# Side-chain chemistry at a nanobody interface with a DUF600 domain-containing protein

How does a binder cover a surface where greasy and charged groups sit side by side? This site on a DUF600 domain-containing protein mixes aromatic, aliphatic and acidic residues across helices, strands and loops. Burying hydrocarbon is generally favorable, but any polar group buried with it loses water and needs a new partner.

Target sequence: MTYEDLYRRIAQIVFSCGPKGARELIVKAELFADDEGGEYQFDYLDENGEPDWFEPDAQAIGDLTEALKDFQQYFVDNEMTEGKPVWNKCIVVINVPEESISIDVQYE

Starting nanobody (VHH) sequence: QLQLVESGGGLVQAGGSLRLSCTASGSTYDMGWFRQGPGKEREFVAYIIGFNGQTYYADSVKGRFTISRDNAKNTLYLQMNSLKSEDTAVYYCAALPVGNKFAFVWGKGTRVTVSS

Folding the sequences together gives this model.
């Protein structure tokens, strides 16, 4: 699985569960070890630029967790951790009208 | 349609330096450099995040390569220092284009050859 494939998988999951009329989707994720899943915060900007929050269904959260763990594993497999433990926190930002994404991986 | 054009490749001696450039024909978001050495798969080199400019690197180039971006010129750079023979590859610019359903656009590549 390529870097591009992983970016697109994450984007498509988040984009598909965003509220109608959203201009920007923001996901803050913390992945827990092994099979413990993760903790999420889902926010968006509406069509007027006003902030609010949303909650995807359980399947979407499960799919996102799997995609983010695959992204995490990509860093390990491709030696992208800079000699540190792999990241477990990230921020995903989608610009909805522009159909663009950023994924900022974070260390504690 | 977004287009990426790389330049700056060439022949350089080990220990030397090169700077690669990639000019985008329009607005982009996250961008990066990848490379493909002879008989190898394309591999990640460096990436820069569109919304905050955060960067990250493959372990093999950390401390030797620096990715940067000039948004006014729509140009991505890769400064490559302390070059080694294993850095010999075709280097590809990649961008996540605005308005293309999260698909990447790839340049045609620029060749870097590091002689020992």

Numbering is sequential along each chain, rather than by an antibody scheme. All structures are modelled, and each verdict on binding is a prediction drawn from them, not a measurement. Each variant is made from and ranked against the incumbent, the best design so far.

## Variant 1: p.Lys101Leu

Taken on its own, p.Lys101Leu is predicted to disfavor binding, so the starting design remains the incumbent. Binder Lys101, in the third complementarity-determining region (CDR3), hydrogen-bonds through its backbone to target Glu99. Leucine has the same backbone groups, yet the variant cannot be placed reliably on the target. The position may prefer a polar side chain.

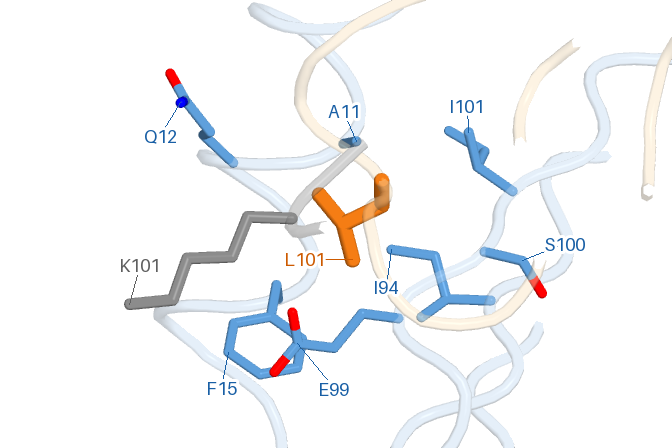
In p.Lys101Leu, overlaid on the incumbent's pose, the old side chain is gray, the new one orange, and target residues including Gln12 and Glu99 blue. Only one of the repeated predictions is pictured each time, with dashes for its possible hydrogen bonds; some don't hold up in repeat predictions, and the text doesn't count them.

## Variant 2: p.Gly99Phe

In the p.Gly99Phe variant, the binder's predicted hold on the target is weaker, and glycine stays. Binder Gly99 makes a main-chain hydrogen bond with the backbone of target Glu98, whereas phenylalanine yields no trustworthy complex. Glycine reaches backbone angles that other residues find costly, and CDR3 may need that freedom here.

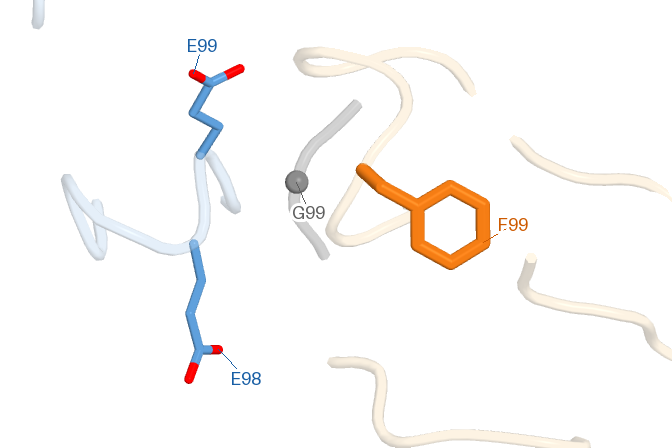
The p.Gly99Phe edit appears beside target Glu98 and Glu99.

## Variant 3: p.Asn52Arg

Where p.Asn52Arg is made, computed affinity slips, and the edit is dropped. Binder Asn52, in CDR2, hydrogen-bonds to Asp104 on a target strand. Arginine might seem a natural partner for a carboxylate, but this variant's placement is uncertain. A short amide plausibly fits the spacing better.

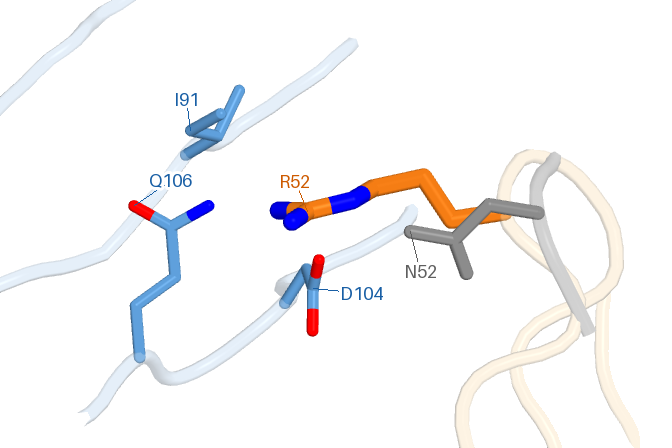
The p.Asn52Arg variant is overlaid on the incumbent's pose near target Ile91, Asp104 and Gln106.

## Variant 4: p.Asn100Arg

In this comparison, p.Asn100Arg is predicted to weaken binding, so the incumbent stands. Binder Asn100 only grazes target Glu99, and the arginine variant has no dependable bound model. So faint a contact does not explain the loss.

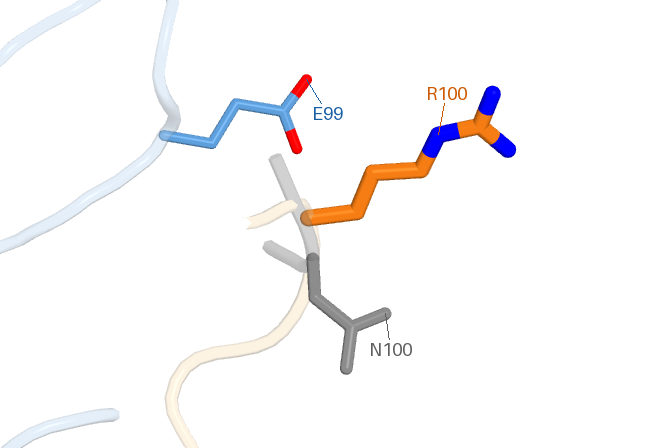
The p.Asn100Arg edit is shown with target Glu99.

## Variant 5: p.Gln54Asn

If p.Gln54Asn goes ahead, the incumbent is expected to be outperformed, and the edit is carried forward. Binder Gln54 rests against target Asp104. Asparagine keeps that contact and adds a hydrogen bond, while binder Phe51 gains packing against target Ile91. Shortening the side chain by a methylene probably aligns the amide better with the carboxylate.

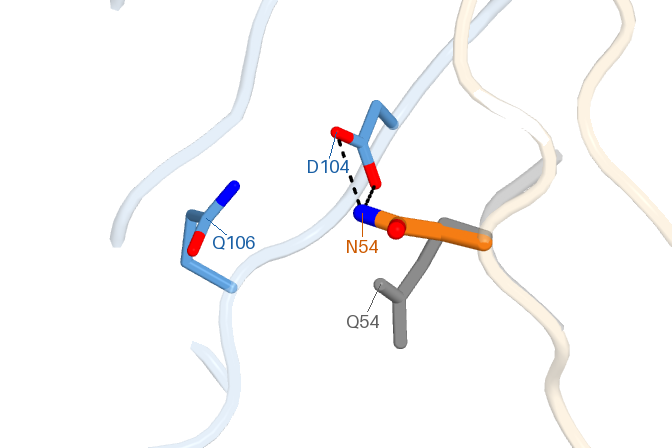
The p.Gln54Asn edit appears with target Asp104 and Gln106.

## Variant 6: p.Phe102Asn

With p.Phe102Asn introduced, predicted affinity falls sharply, and phenylalanine stays. Binder Phe102 lies between the target's helical Arg8, Ala11 and Phe15 and its strand residues Ile94, Glu99, Ser100 and Ile101, and shares a backbone hydrogen bond with Glu99. The asparagine variant cannot be positioned with confidence. A small amide is presumably a poor filling for this largely nonpolar space.

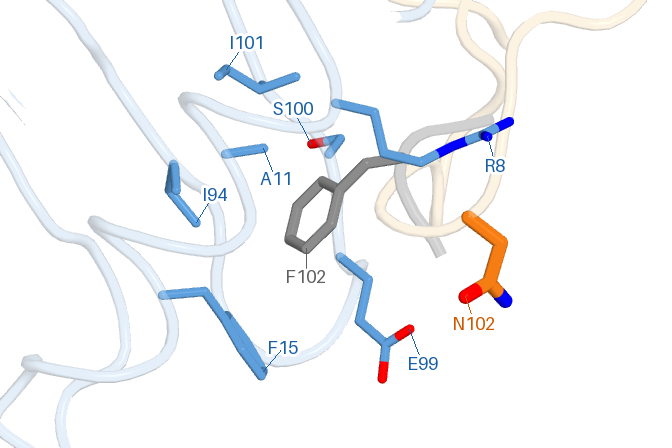
The p.Phe102Asn variant is overlaid on the incumbent's pose among target residues including Ala11, Phe15, Ile94 and Ile101.

## Variant 7: p.Pro97Gly

Taken on its own, p.Pro97Gly is predicted to favor binding, and it joins the incumbent. Binder Pro97 has no persistent contact with the target, whereas Gly97 forms a backbone-to-backbone hydrogen bond with target Ile101. Proline lacks an amide hydrogen and restricts the chain. Glycine lifts both limitations, which probably lets CDR3 pair with the target strand.

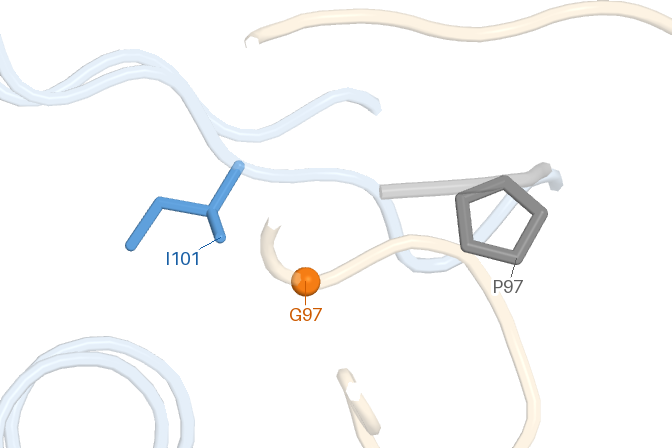
The p.Pro97Gly edit is shown beside target Ile101, with the earlier binder overlaid on the new pose.

## Variant 8: p.Phe102Leu

In the p.Phe102Leu variant, the modelled hold on the target is far weaker, and the edit is discarded. The incumbent's Phe102 still nestles among target Ala11, Phe15, Ile94 and Glu99 through Ile101, but leucine leaves the bound arrangement unresolved. Hydrophobicity alone seems insufficient, and the ring's size and flatness probably matter.

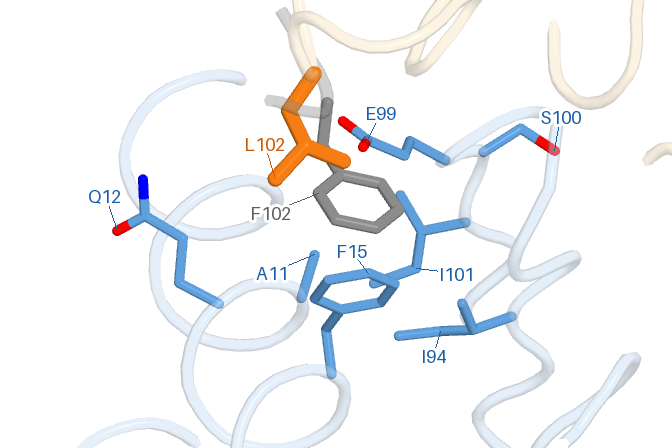
The p.Phe102Leu edit appears among target residues including Ala11, Phe15, Ile94 and Ile101.

## Variant 9: p.Phe102Asn with binder Gly97 present

Where p.Phe102Asn is made on the current incumbent, predicted affinity again drops steeply, and phenylalanine is retained. As before, the ring's contacts between target helix and strands give way to an uncertain complex. The backbone bond from binder Gly97 apparently cannot compensate for the missing ring.

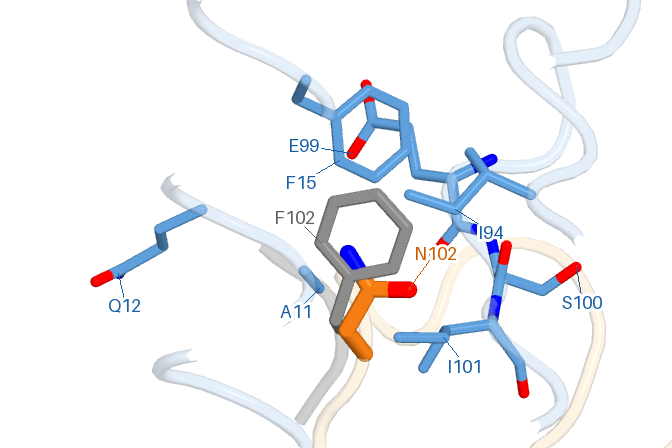
The p.Phe102Asn edit is drawn with target residues including Gln12, Phe15, Ile94 and Ile101.

## Variant 10: p.Ala103Leu

In this comparison, p.Ala103Leu is predicted to leave binding about unchanged, so it is not adopted. Binder Ala103 only brushes Glu4 and Arg8 on the target helix. Leucine reaches far enough to lie against Arg8, but an added contact need not bring a net benefit.

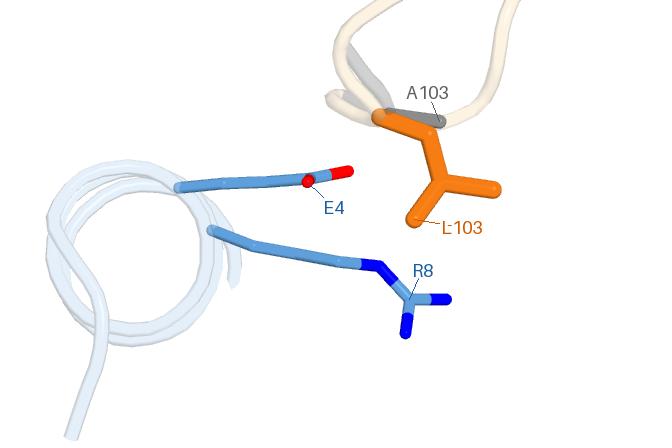
The p.Ala103Leu edit appears beside target Glu4 and Arg8.

## Variant 11: p.Ala103Lys

If p.Ala103Lys goes ahead, the variant is expected to outperform the incumbent, which it replaces. Lysine turns alanine's glancing contacts into packing against target Arg8. Leucine does this too, so the contacts do not explain the difference. Lysine's charge may suit the acidic surroundings, including target Glu4, although no salt bridge is modelled.

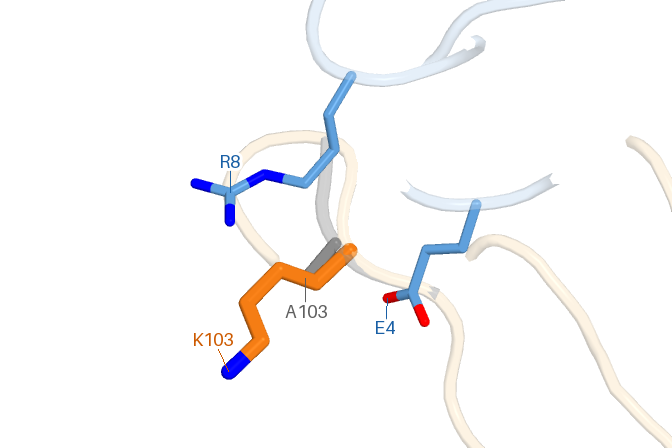
The p.Ala103Lys edit appears beside target Glu4 and Arg8.

## Variant 12: p.Val98Leu

With p.Val98Leu introduced, computed affinity falls, and valine stays. Both side chains lean on target Glu98, so the extra carbon finds no new partner. Meanwhile, binder Asn54 loses its packing against target Asp104. The longer side chain in CDR3 may shift how the whole binder sits.

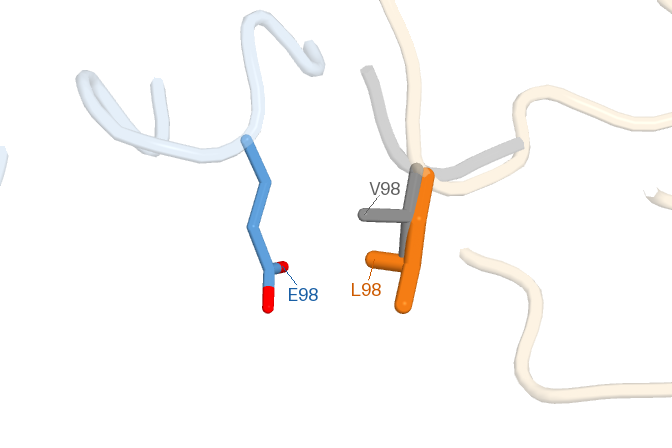
The p.Val98Leu edit is shown with target Glu98.

## Variant 13: p.Asp30Leu

Taken on its own, p.Asp30Leu is predicted to disfavor binding strongly, and it is dropped. Binder Asp30, in CDR1, hydrogen-bonds to target Tyr7 on a helix and Ser102 on a strand, and also sits against Ser102. Leucine gives no credible placement. Its side chain cannot accept hydrogen bonds, so it probably leaves those hydroxyls without a partner.

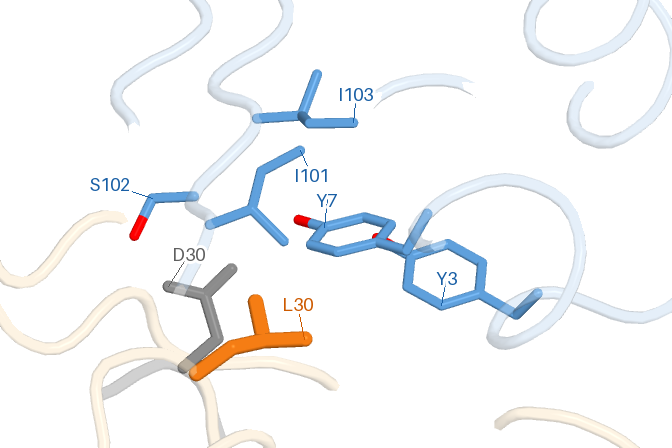
The p.Asp30Leu variant is overlaid on the incumbent's pose near target residues including Tyr7, Ser102 and Ile103.

## Variant 14: p.Phe104Leu

In the p.Phe104Leu variant, the predicted hold is much weaker, and the incumbent stands. Binder Phe104 spans target Tyr3, Glu4 and Tyr7, and its backbone hydrogen-bonds to Glu4. Leucine retains only the packing against Glu4.

Elsewhere, binder Phe44 and Asn54 lose packing against target Tyr3 and Asp104, respectively. Binder Asp30 gains packing against target Tyr7 and a hydrogen bond to the backbone of target Ile103, but these apparently cannot replace a ring that covers both tyrosines.

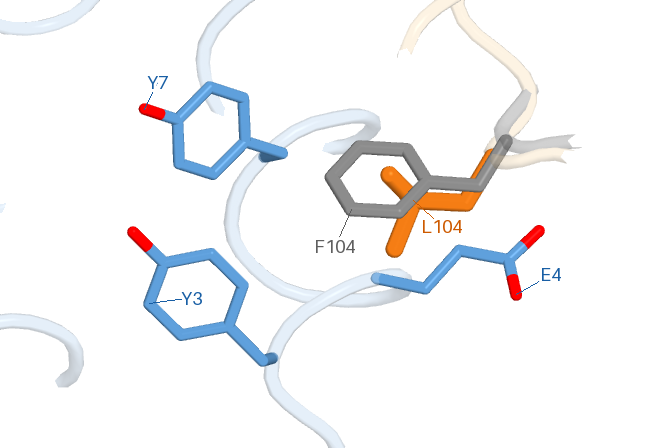
The p.Phe104Leu edit appears with target Tyr3, Glu4 and Tyr7.

## Variant 15: p.Ile49Asn

Where p.Ile49Asn is made, modelled affinity climbs, and the edit is carried forward. Binder Ile49, in CDR2, rests against target Asp104. Asparagine preserves that contact and adds a hydrogen bond to target Ser102.

Further hydrogen bonds appear from binder Asp30 and Tyr47 to the backbone of target Ile103, and from binder Tyr56 to target Tyr3. In exchange, binder Tyr47 stops packing against target Tyr3 and Tyr7, and binder Phe51 leaves target Val93. This stretch of strand seems better served by polar partners, even at some cost in packing.

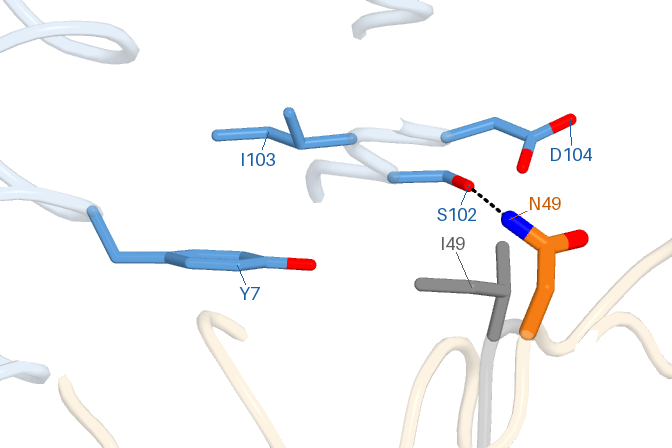
The p.Ile49Asn edit is shown with target Tyr7, Ser102, Ile103 and Asp104.

## Variant 16: p.Leu96Val

In this comparison, p.Leu96Val is predicted to weaken binding, so leucine stays. Binder Leu96 lies against target Tyr7. Valine touches both Tyr7 and target Ile101, and binder Phe51 regains target Val93. These contacts do not account for the loss, though valine's branching close to the backbone may suit the base of CDR3 less well.

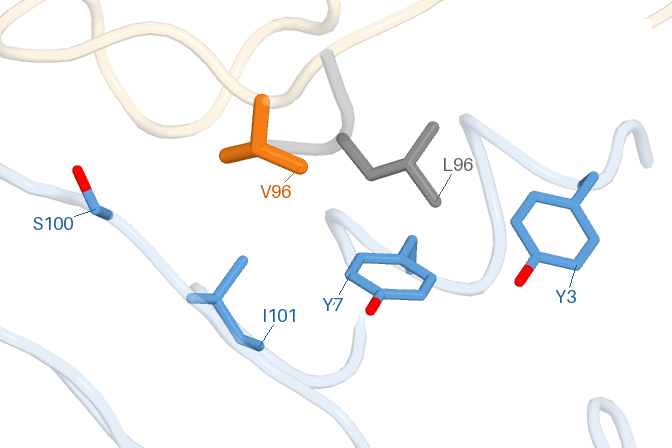
The p.Leu96Val edit appears with target Tyr3, Tyr7, Ser100 and Ile101.

## Variant 17: p.Val98Gly

If p.Val98Gly goes ahead, the incumbent is expected to be much the better binder, so it stays. Binder Val98 now only skims target Glu99 and Ser100, and glycine scarcely reaches target Glu98.

The neighbors may matter more. Binder Gly99 loses its backbone hydrogen bond, which in this incumbent is to target Glu99. Binder Phe102 picks up such a bond instead, and binder Phe51 gains contact with target Val93. Since leucine also ranks below valine, a compact, branched side chain may be what shapes this loop.

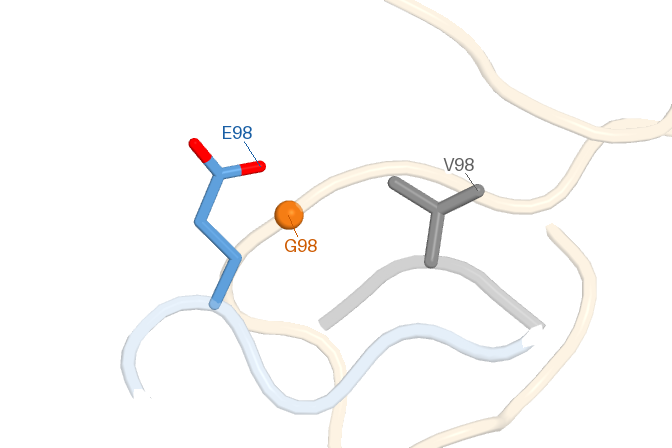
The p.Val98Gly edit is shown near target Glu98, with the earlier binder overlaid on the new pose.

## Variant 18: p.Asn54Arg

With p.Asn54Arg introduced, predicted affinity falls steeply, and asparagine is kept. The hydrogen bond from binder Asn54 to target Asp104 gives way to packing and a salt bridge. Binder Asp30 and Phe51 gain packing against target Tyr7 and Val93, respectively, and binder Asn49 bonds to the backbone of target Ile103.

However, binder Tyr56 loses its hydrogen bond to target Tyr3 and its packing against target Phe75 and Met80. Accommodating the long arginine probably displaces that tyrosine. Glutamine also ranks below asparagine, suggesting that short reach matters more here than charge.

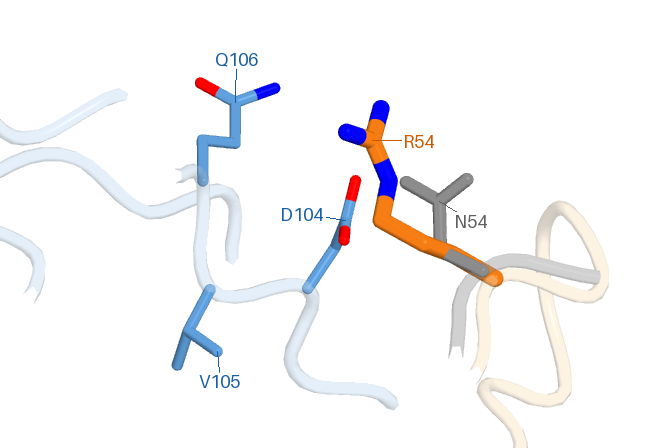
The p.Asn54Arg edit appears with target Asp104, Val105 and Gln106.

## Variant 19: p.Lys101Asp

Taken on its own, p.Lys101Asp is predicted to be roughly binding-neutral, and lysine stays. The backbone of binder Lys101 now hydrogen-bonds to target Arg8 and Glu99. Aspartate keeps the Arg8 bond, adds a salt bridge to that residue and hydrogen-bonds to target Gln12, while binder Val98 gains packing against target Ser100. But binder positions 99 and 101 both lose their backbone bonds to target Glu99, so gains and losses plausibly cancel.

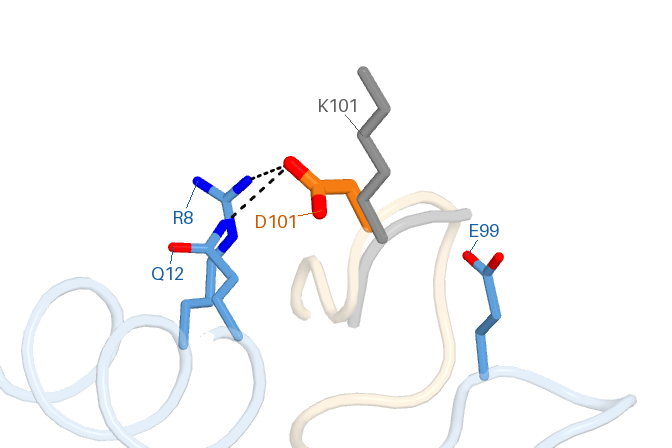
The p.Lys101Asp edit is shown with target Arg8, Gln12 and Glu99.

## The resulting design

The best design overall carries p.Ile49Asn/p.Gln54Asn/p.Pro97Gly/p.Ala103Lys. It ranks far above the start in predicted binding, and its interface is modelled with confidence.

Final sequence: QLQLVESGGGLVQAGGSLRLSCTASGSTYDMGWFRQGPGKEREFVAYINGFNGNTYYADSVKGRFTISRDNAKNTLYLQMNSLKSEDTAVYYCAALGVGNKFKFVWGKGTRVTVSS

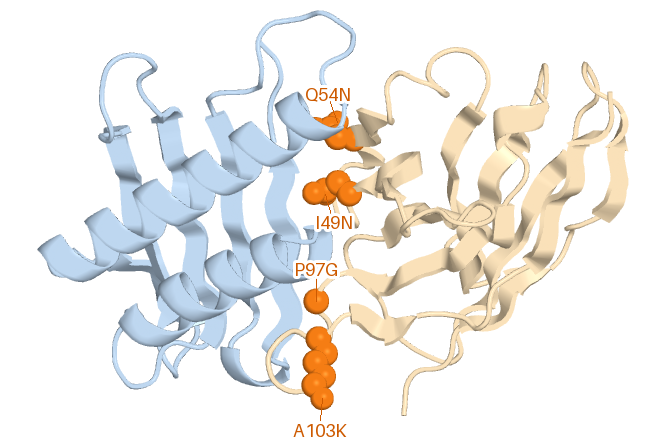
The whole final complex shows the target in pale blue and the binder in pale orange, with side chains that differ from the start as orange spheres.

## What this target wants from a binder

The predictions favor aromatic anchors at binder positions 102 and 104, the first between target Phe15, Ile94 and Ile101, the second across target Tyr3 and Tyr7. Along target Ser102 to Asp104, they favor short hydrogen-bonding side chains: binder Asp30, Asn49, Asn52 and Asn54.

Elsewhere in CDR3, they favor glycine at 97 and 99, where the backbone pairs with the target strand, supported by Leu96, Val98 and Asn100. Lysine is preferred at 103, and position 101 accepts either lysine or aspartate. Binder Tyr29, Phe34, Phe44, Tyr47, Phe51, Tyr56, Asp59, Lys62 and Trp106 also contact the target, but no variant tests them.

The predictions argue against shrinking either aromatic anchor, placing leucine at binder position 30 or 101, adding bulk at 99, shortening 96 or resizing 98. They also disfavor arginine at binder positions 52, 54 and 100, however inviting the nearby target carboxylates look.